# Fitting a nanobody to the helices of a Vibrio DUF3069 protein

The starting design is a 112-residue nanobody that sits against a helical face of a DUF3069 domain-containing protein from Vibrio. Every structure and binding effect here is computed, and none is measured.

Target: MSDNQITLTIDDASPELKQVIVFDEVPEGMHDMLVSIHHASMASVQQAWDQLPKSAQNVVDNFEQFHALVTVGQGFAGVQLLEEFDSMPQTQNLTDEQKEASRASMLNDVLERCVKDMVKQVKKARRDPILKSEFVEVFKR

Starting binder: EVQLVESGGGLVQAGGSLRLSCVASGIFIFPIRMAWYRQPPGNERDWVATIGLIRTDYADSVKGRFTVSRDNAKNTLYLQMNSLEPEDTATYYCWDSSDDIWGQGTLVTVSS

Backbone model:
Amino acid sequence: MSDNQITLTIDDASPELKQVIVFDEVPEGMHDMLVSIHHASMASVQQAWDQLPKSAQNVVDNFEQFHALVTVGQGFAGVQLLEEFDSMPQTQNLTDEQKEASRASMLNDVLERCVKDMVKQVKKARRDPILKSEFVEVFKR
Amino acid sequence: EVQLVESGGGLVQAGGSLRLSCVASGIFIFPIRMAWYRQPPGNERDWVATIGLIRTDYADSVKGRFTVSRDNAKNTLYLQMNSLEPEDTATYYCWDSSDDIWGQGTLVTVSS
């Protein structure tokens, strides 16, 4: 039985995550996965956010916007890797438990890269008004 | 280990169309600002188009004919080139503003 006590859906998504989903026109088939990985990654993304200097934190309005951007990046990168994993002949002999462990490990590796990349972009935007304005515009109506 | 690989170049008649692709690895293109440049034979590399999260910008010489886009799920940047002219003949490069990394280029030749 799945160890998920509560299944998360788009209705559970934060306003910031919904804004990025709408802005980037994320395919509907990805929405529930994004909510799930957003929930699962909160502590680790918070830790990365807390380690940013305030000048970098000021590029986006708050942690929630930073986290939403990381999450959508993780989702796009993760979908491609998971589709490749699921299609490999080598995975046909794995148990469901082994497949889920592998998927979780892959998504965690992707998360680490997405956090690193987003940290780099936020730090760069401190000296790039065009890039900074784009982060702001993602969250405008 | 960031790598950008352009493709889709070739020989095309004036007035024709091509779509160039740039597949990224070692980096995720969302949310990076990226660009296309081109280098005509015997000339310097010229800016063509830039795409960020929101904004796309084009050189005056290609406005209305070229469209830059991205597919984040495929980690791929595109350049749709319509109404090609002999002056568009060049090696086309994609560029990653985050790491200041260039691809190897793809040759486009437009014959009259």

Numbering is sequential along each chain, with no antibody scheme. In the binder's CDR1 loop, Phe28, Phe30 and Pro31 cover a largely nonpolar patch. In CDR2, Leu53 and Ile54 rest on target Glu134 and Val138. Salt bridges join binder Arg33 to target Asp128, and binder Asp99, in CDR3, to target Lys120.

Each design makes two substitutions in the working design, meaning the best binder so far.

## CDR2 and its neighbouring loops

What do p.Arg33Val and p.Leu53Phe do to the binder's affinity?

Prediction: They lower it. Valine cannot keep the salt bridge to target Asp128, and phenylalanine adds bulk where leucine meets target Phe135 and Val138. The variant has no reliable modelled position, so the cause stays open.

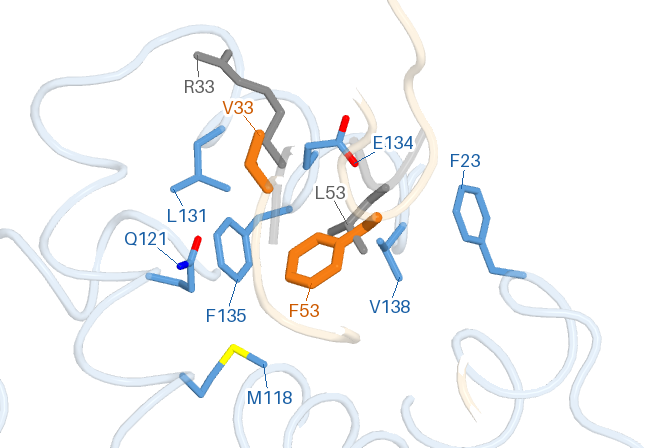
Substitutions p.Arg33Val and p.Leu53Phe, with old side chains gray, new ones orange, and target residues, including Leu131 and Phe135, blue. The close-ups each come from a single predicted structure, whose polar contacts are dashed; the discussion ignores those that don't recur across predictions.

What affinity change is expected from p.Leu53Phe with p.Ile54Val?

Prediction: A decrease. Both positions stay hydrophobic, but one grows and the other shrinks beside target Val138. The new arrangement is uncertain, and the old contacts do not explain the loss.

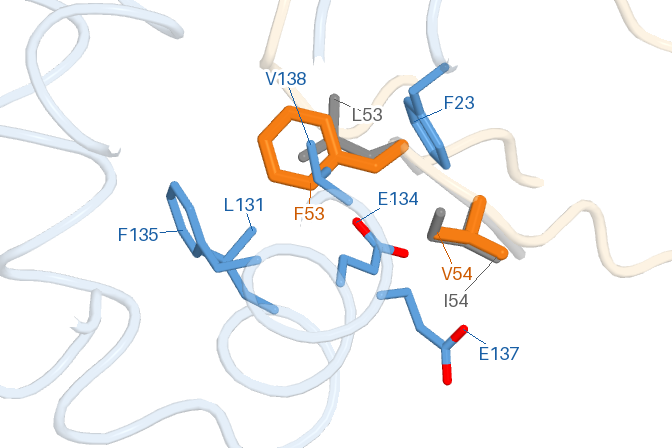
Substitutions p.Leu53Phe and p.Ile54Val near target Phe23, Glu134 and Val138.

After p.Phe28Ser and p.Gly52Pro, does the nanobody bind more or less avidly?

Prediction: Less avidly, it seems. Serine removes a ring that lies on target Ala77, Val110 and Arg113, while proline restricts the backbone near target Glu134. Either could hurt, though no dependable complex emerges to show how.

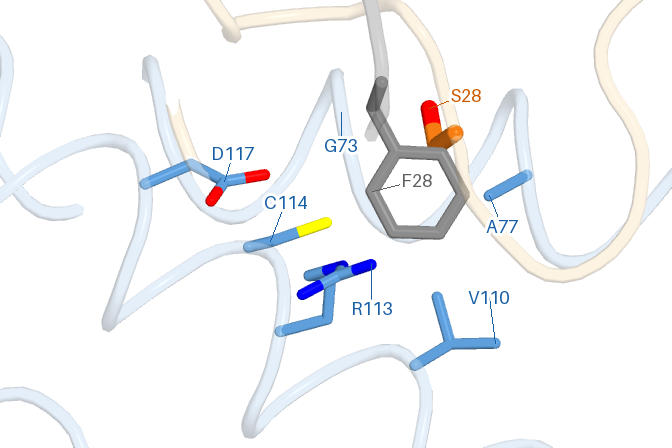
Substitution p.Phe28Ser beside target Ala77, Val110 and Arg113.

Do p.Leu53Gln and p.Asp99Gln enhance binding?

Prediction: No, they reduce it, and the starting design stays in place. One glutamine makes a hydrophobic contact residue polar, and the other removes the charge facing target Lys120. Where they settle is unclear.

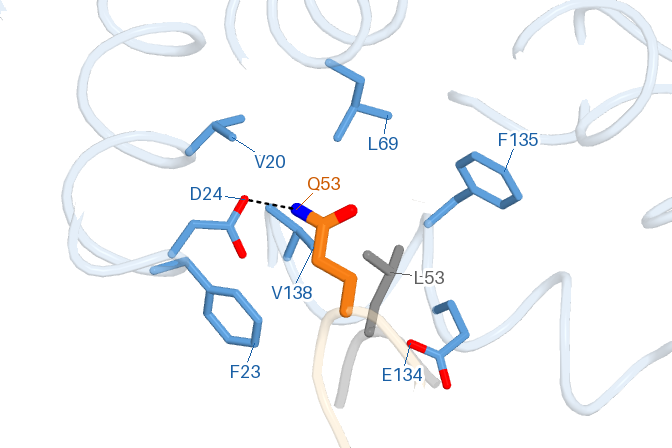
Substitution p.Leu53Gln with target Glu134, Phe135 and Val138.

Should the variant with p.Ile32Arg and p.Leu53Phe bind better or worse than the working design?

Prediction: It should bind far better, and it becomes the working design. Binder Ile32 leans on target Gln121, whereas arginine forms a salt bridge with target Asp117, despite the nearby positive charge of target Lys120. Binder Phe53 keeps leucine's packing and its backbone hydrogen bond to target Glu134. Elsewhere, binder Arg33 gains contact with target Leu131, and hydrogen bonds to target Asp24 and Lys124 disappear.

The salt bridge is a plausible source of the gain, since p.Leu53Phe also appears in two less favored designs. Arginine is not tested alone, however, so the credit belongs to the pair.

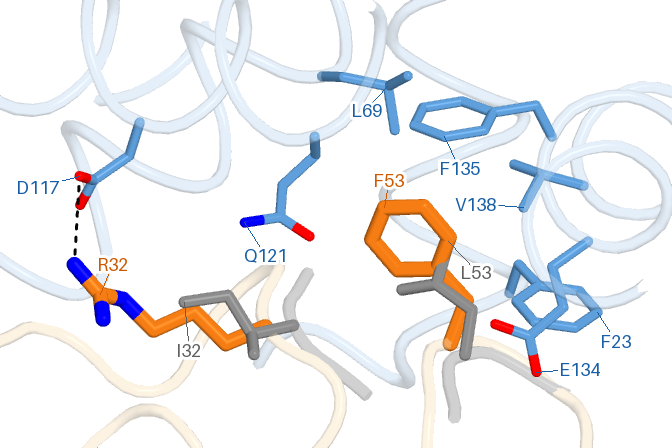
Substitutions p.Ile32Arg and p.Leu53Phe among target Asp117, Gln121, Phe135 and Val138.

## Along CDR1

How does the variant with p.Phe30Ile and p.Phe53Tyr bind compared with the working design?

Prediction: Much more weakly. Binder Phe30 spans target Leu69, Val72, Gly73 and Phe76. Isoleucine may cover that patch less well, and tyrosine may bring a hydroxyl into the nonpolar contact with target Phe135, but the pose is unresolved.

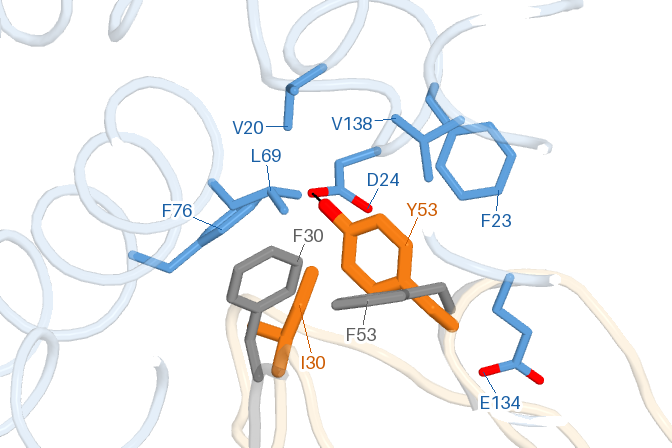
Substitutions p.Phe30Ile and p.Phe53Tyr near target Leu69, Phe76 and Val138.

What do p.Phe28Leu and p.Asp99Gln do to affinity?

Prediction: They lower it sharply. Binder position 28 trades target Ala77 and Arg113 for Gly73 and Cys114, and glutamine only grazes target Asp117 and Lys120, losing the salt bridge. Binder Pro31 and Arg33 gain contacts, but Phe30 loses most of its packing, suggesting that the disturbance spreads along the loop.

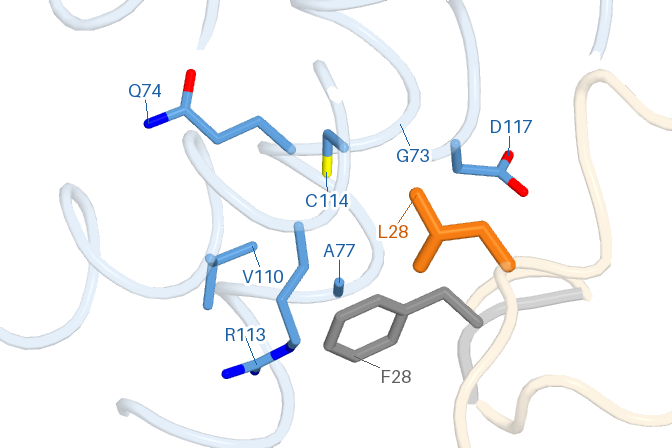
Substitution p.Phe28Leu with target Gly73, Ala77, Arg113 and Cys114.

What affinity change is expected from p.Gly26Asn with p.Ile27Pro?

Prediction: A large decrease. The backbone of binder Gly26 hydrogen-bonds to target Arg113, which binder Ile27 merely brushes. A less flexible loop might lose that bond, although the variant cannot be placed with confidence.

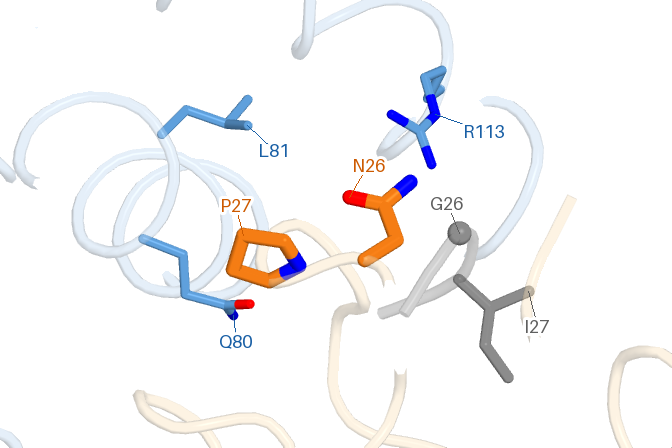
Substitutions p.Gly26Asn and p.Ile27Pro, laid onto the working design's pose, near target Gln80, Leu81 and Arg113.

After p.Arg33Phe and p.Gly52Ser, is binding more or less avid?

Prediction: Far less avid, it seems. A rigid ring replaces a flexible chain against target Leu131, and serine adds a side chain near target Glu134. Crowding is possible, but there is no trustworthy pose to confirm it.

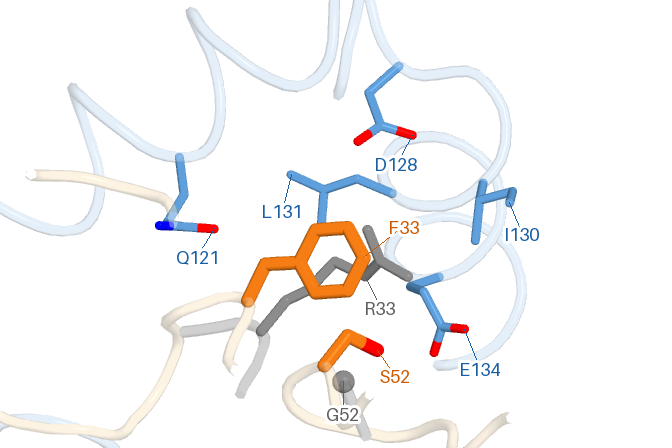
Substitutions p.Arg33Phe and p.Gly52Ser beside target Ile130, Leu131 and Glu134.

## The polar rim and the aromatic centre

Do p.Arg55Gly and p.Ser97Val enhance binding?

Prediction: No, they greatly reduce it. Glycine removes the side chain lying along target Ile130 and Glu134, and may loosen CDR2. Binder Ser97 hardly reaches target Lys124, and the uncertain geometry leaves valine's role unknown.

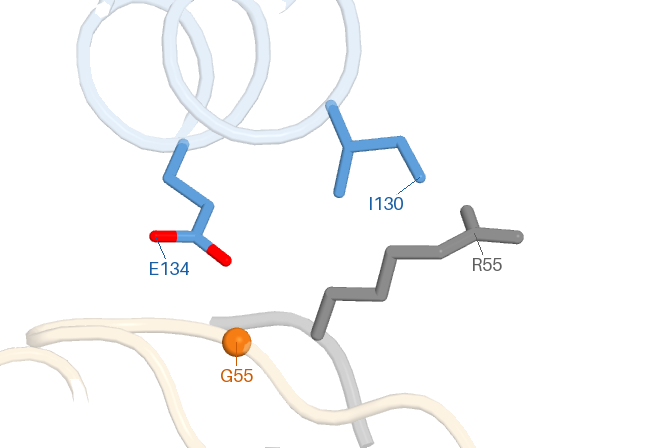
Substitution p.Arg55Gly next to target Ile130 and Glu134.

Should the variant with p.Phe30Tyr and p.Phe53Thr bind better or worse than the working design?

Prediction: Far worse. Tyrosine gains a hydrogen bond to target Asp24 but leaves target Leu69. Threonine keeps the backbone bond to target Glu134, yet loses the ring's packing there and on target Phe135 and Val138. Binder Ala73 also parts from target Phe76. The added hydrogen bond apparently cannot repay the lost packing.

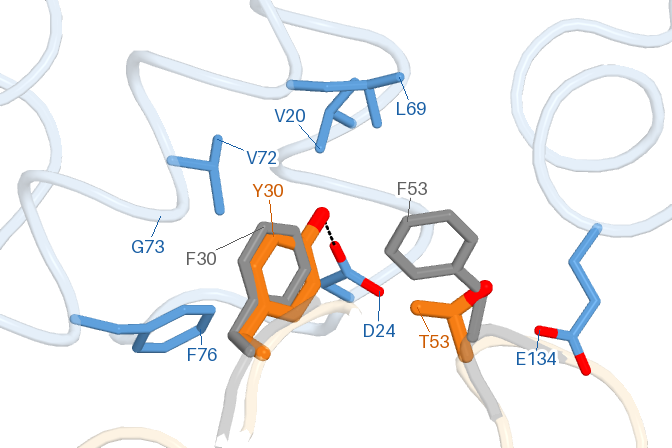
Substitutions p.Phe30Tyr and p.Phe53Thr among target Asp24, Leu69, Phe76 and Glu134.

How does binding with p.Ile27Arg and p.Gly52Leu compare with the working design?

Prediction: It is much weaker. Both original residues touch the target only lightly, and the new contacts are undetermined. Arginine may be repelled by target Arg113, or leucine may not fit in glycine's place.

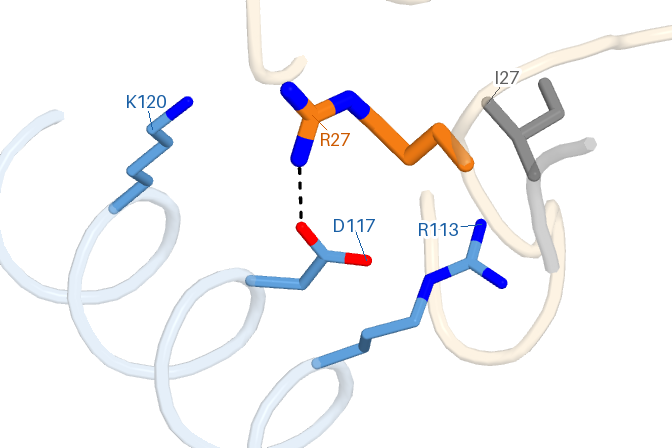
Substitution p.Ile27Arg near target Arg113, Asp117 and Lys120.

## Binder position 54 and the interface edges

What do p.Ile54Leu and p.Asp99Asn do to affinity?

Prediction: They lower it substantially. Leucine moves the branch point of a side chain nestled against target Phe23 and Val138, and neutral asparagine cannot form the salt bridge to target Lys120. Either may matter, but the modelled complex is too uncertain to say.

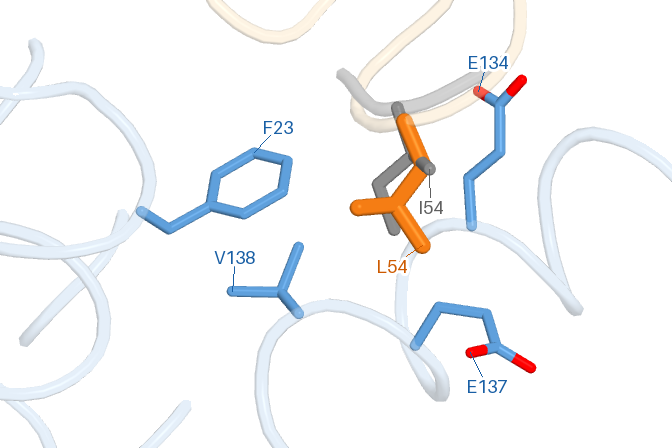
Substitution p.Ile54Leu with target Phe23, Glu134, Glu137 and Val138.

What affinity change is expected from p.Gly26Ala with p.Asp99Ser?

Prediction: A large decrease. Serine also gives up the charge opposite target Lys120, while alanine may strain the backbone beside target Arg113. No convincing pose supports a firmer explanation.

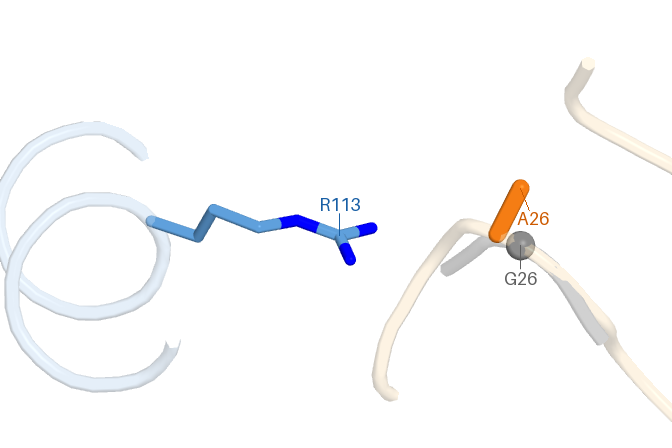
Substitution p.Gly26Ala beside target Arg113.

After p.Arg33Val and p.Ile54Val, does the nanobody bind more or less avidly?

Prediction: More avidly, it seems, and both substitutions are kept. Binder Val33 retains arginine's contact with target Leu131 and adds target Ile130, a plausible match of nonpolar side chains. Binder Val54 preserves isoleucine's contacts. Binder Ser98 now meets target Lys124, while binder Arg55 and Ala73 lose packing against target Glu134 and Phe76, respectively.

Each valine fares worse earlier when paired with p.Leu53Phe in the starting design, so its value may depend on the surrounding sequence.

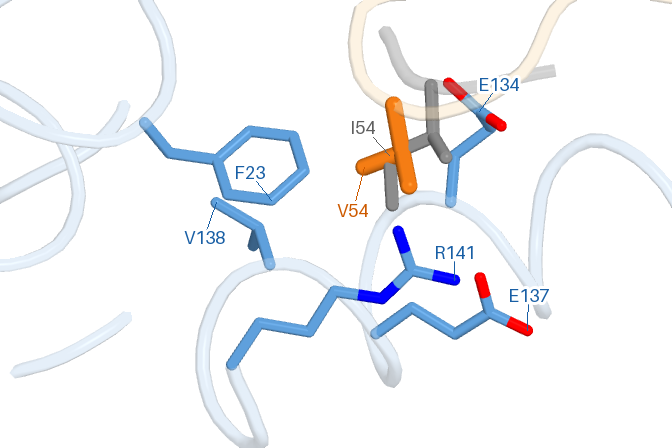
Substitution p.Ile54Val among target Phe23, Glu134, Glu137 and Val138.

## The whole interface

The best design overall carries p.Ile32Arg, p.Arg33Val, p.Leu53Phe and p.Ile54Val. Its interface is confidently modelled, and it is predicted to bind far better than the start.

Final binder: EVQLVESGGGLVQAGGSLRLSCVASGIFIFPRVMAWYRQPPGNERDWVATIGFVRTDYADSVKGRFTVSRDNAKNTLYLQMNSLEPEDTATYYCWDSSDDIWGQGTLVTVSS

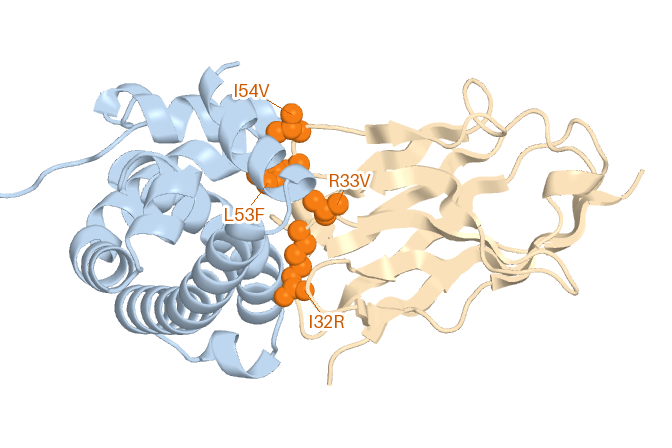
The final complex, with the target pale blue, the binder pale orange and side chains that differ from the start as orange spheres.

Because substitutions come in pairs, preferences at single positions are inferences. The predictions favor a hydrophobic centre: binder Phe28 against target Ala77, binder Phe30 across target Leu69, Val72 and Phe76, and binder Phe53 on target Phe135 and Val138. Around it they favor complementary charges, with binder Arg32 facing target Asp117 and binder Asp99 facing target Lys120. In that setting, compact valines suit binder positions 33 and 54, while the backbone of positions 53 to 55 hydrogen-bonds to target Glu134.

The predictions disfavor designs that shrink the binder's contact phenylalanines or make them more polar, neutralize its Asp99, strip the side chain from its Arg55, or replace its glycines at 26 and 52.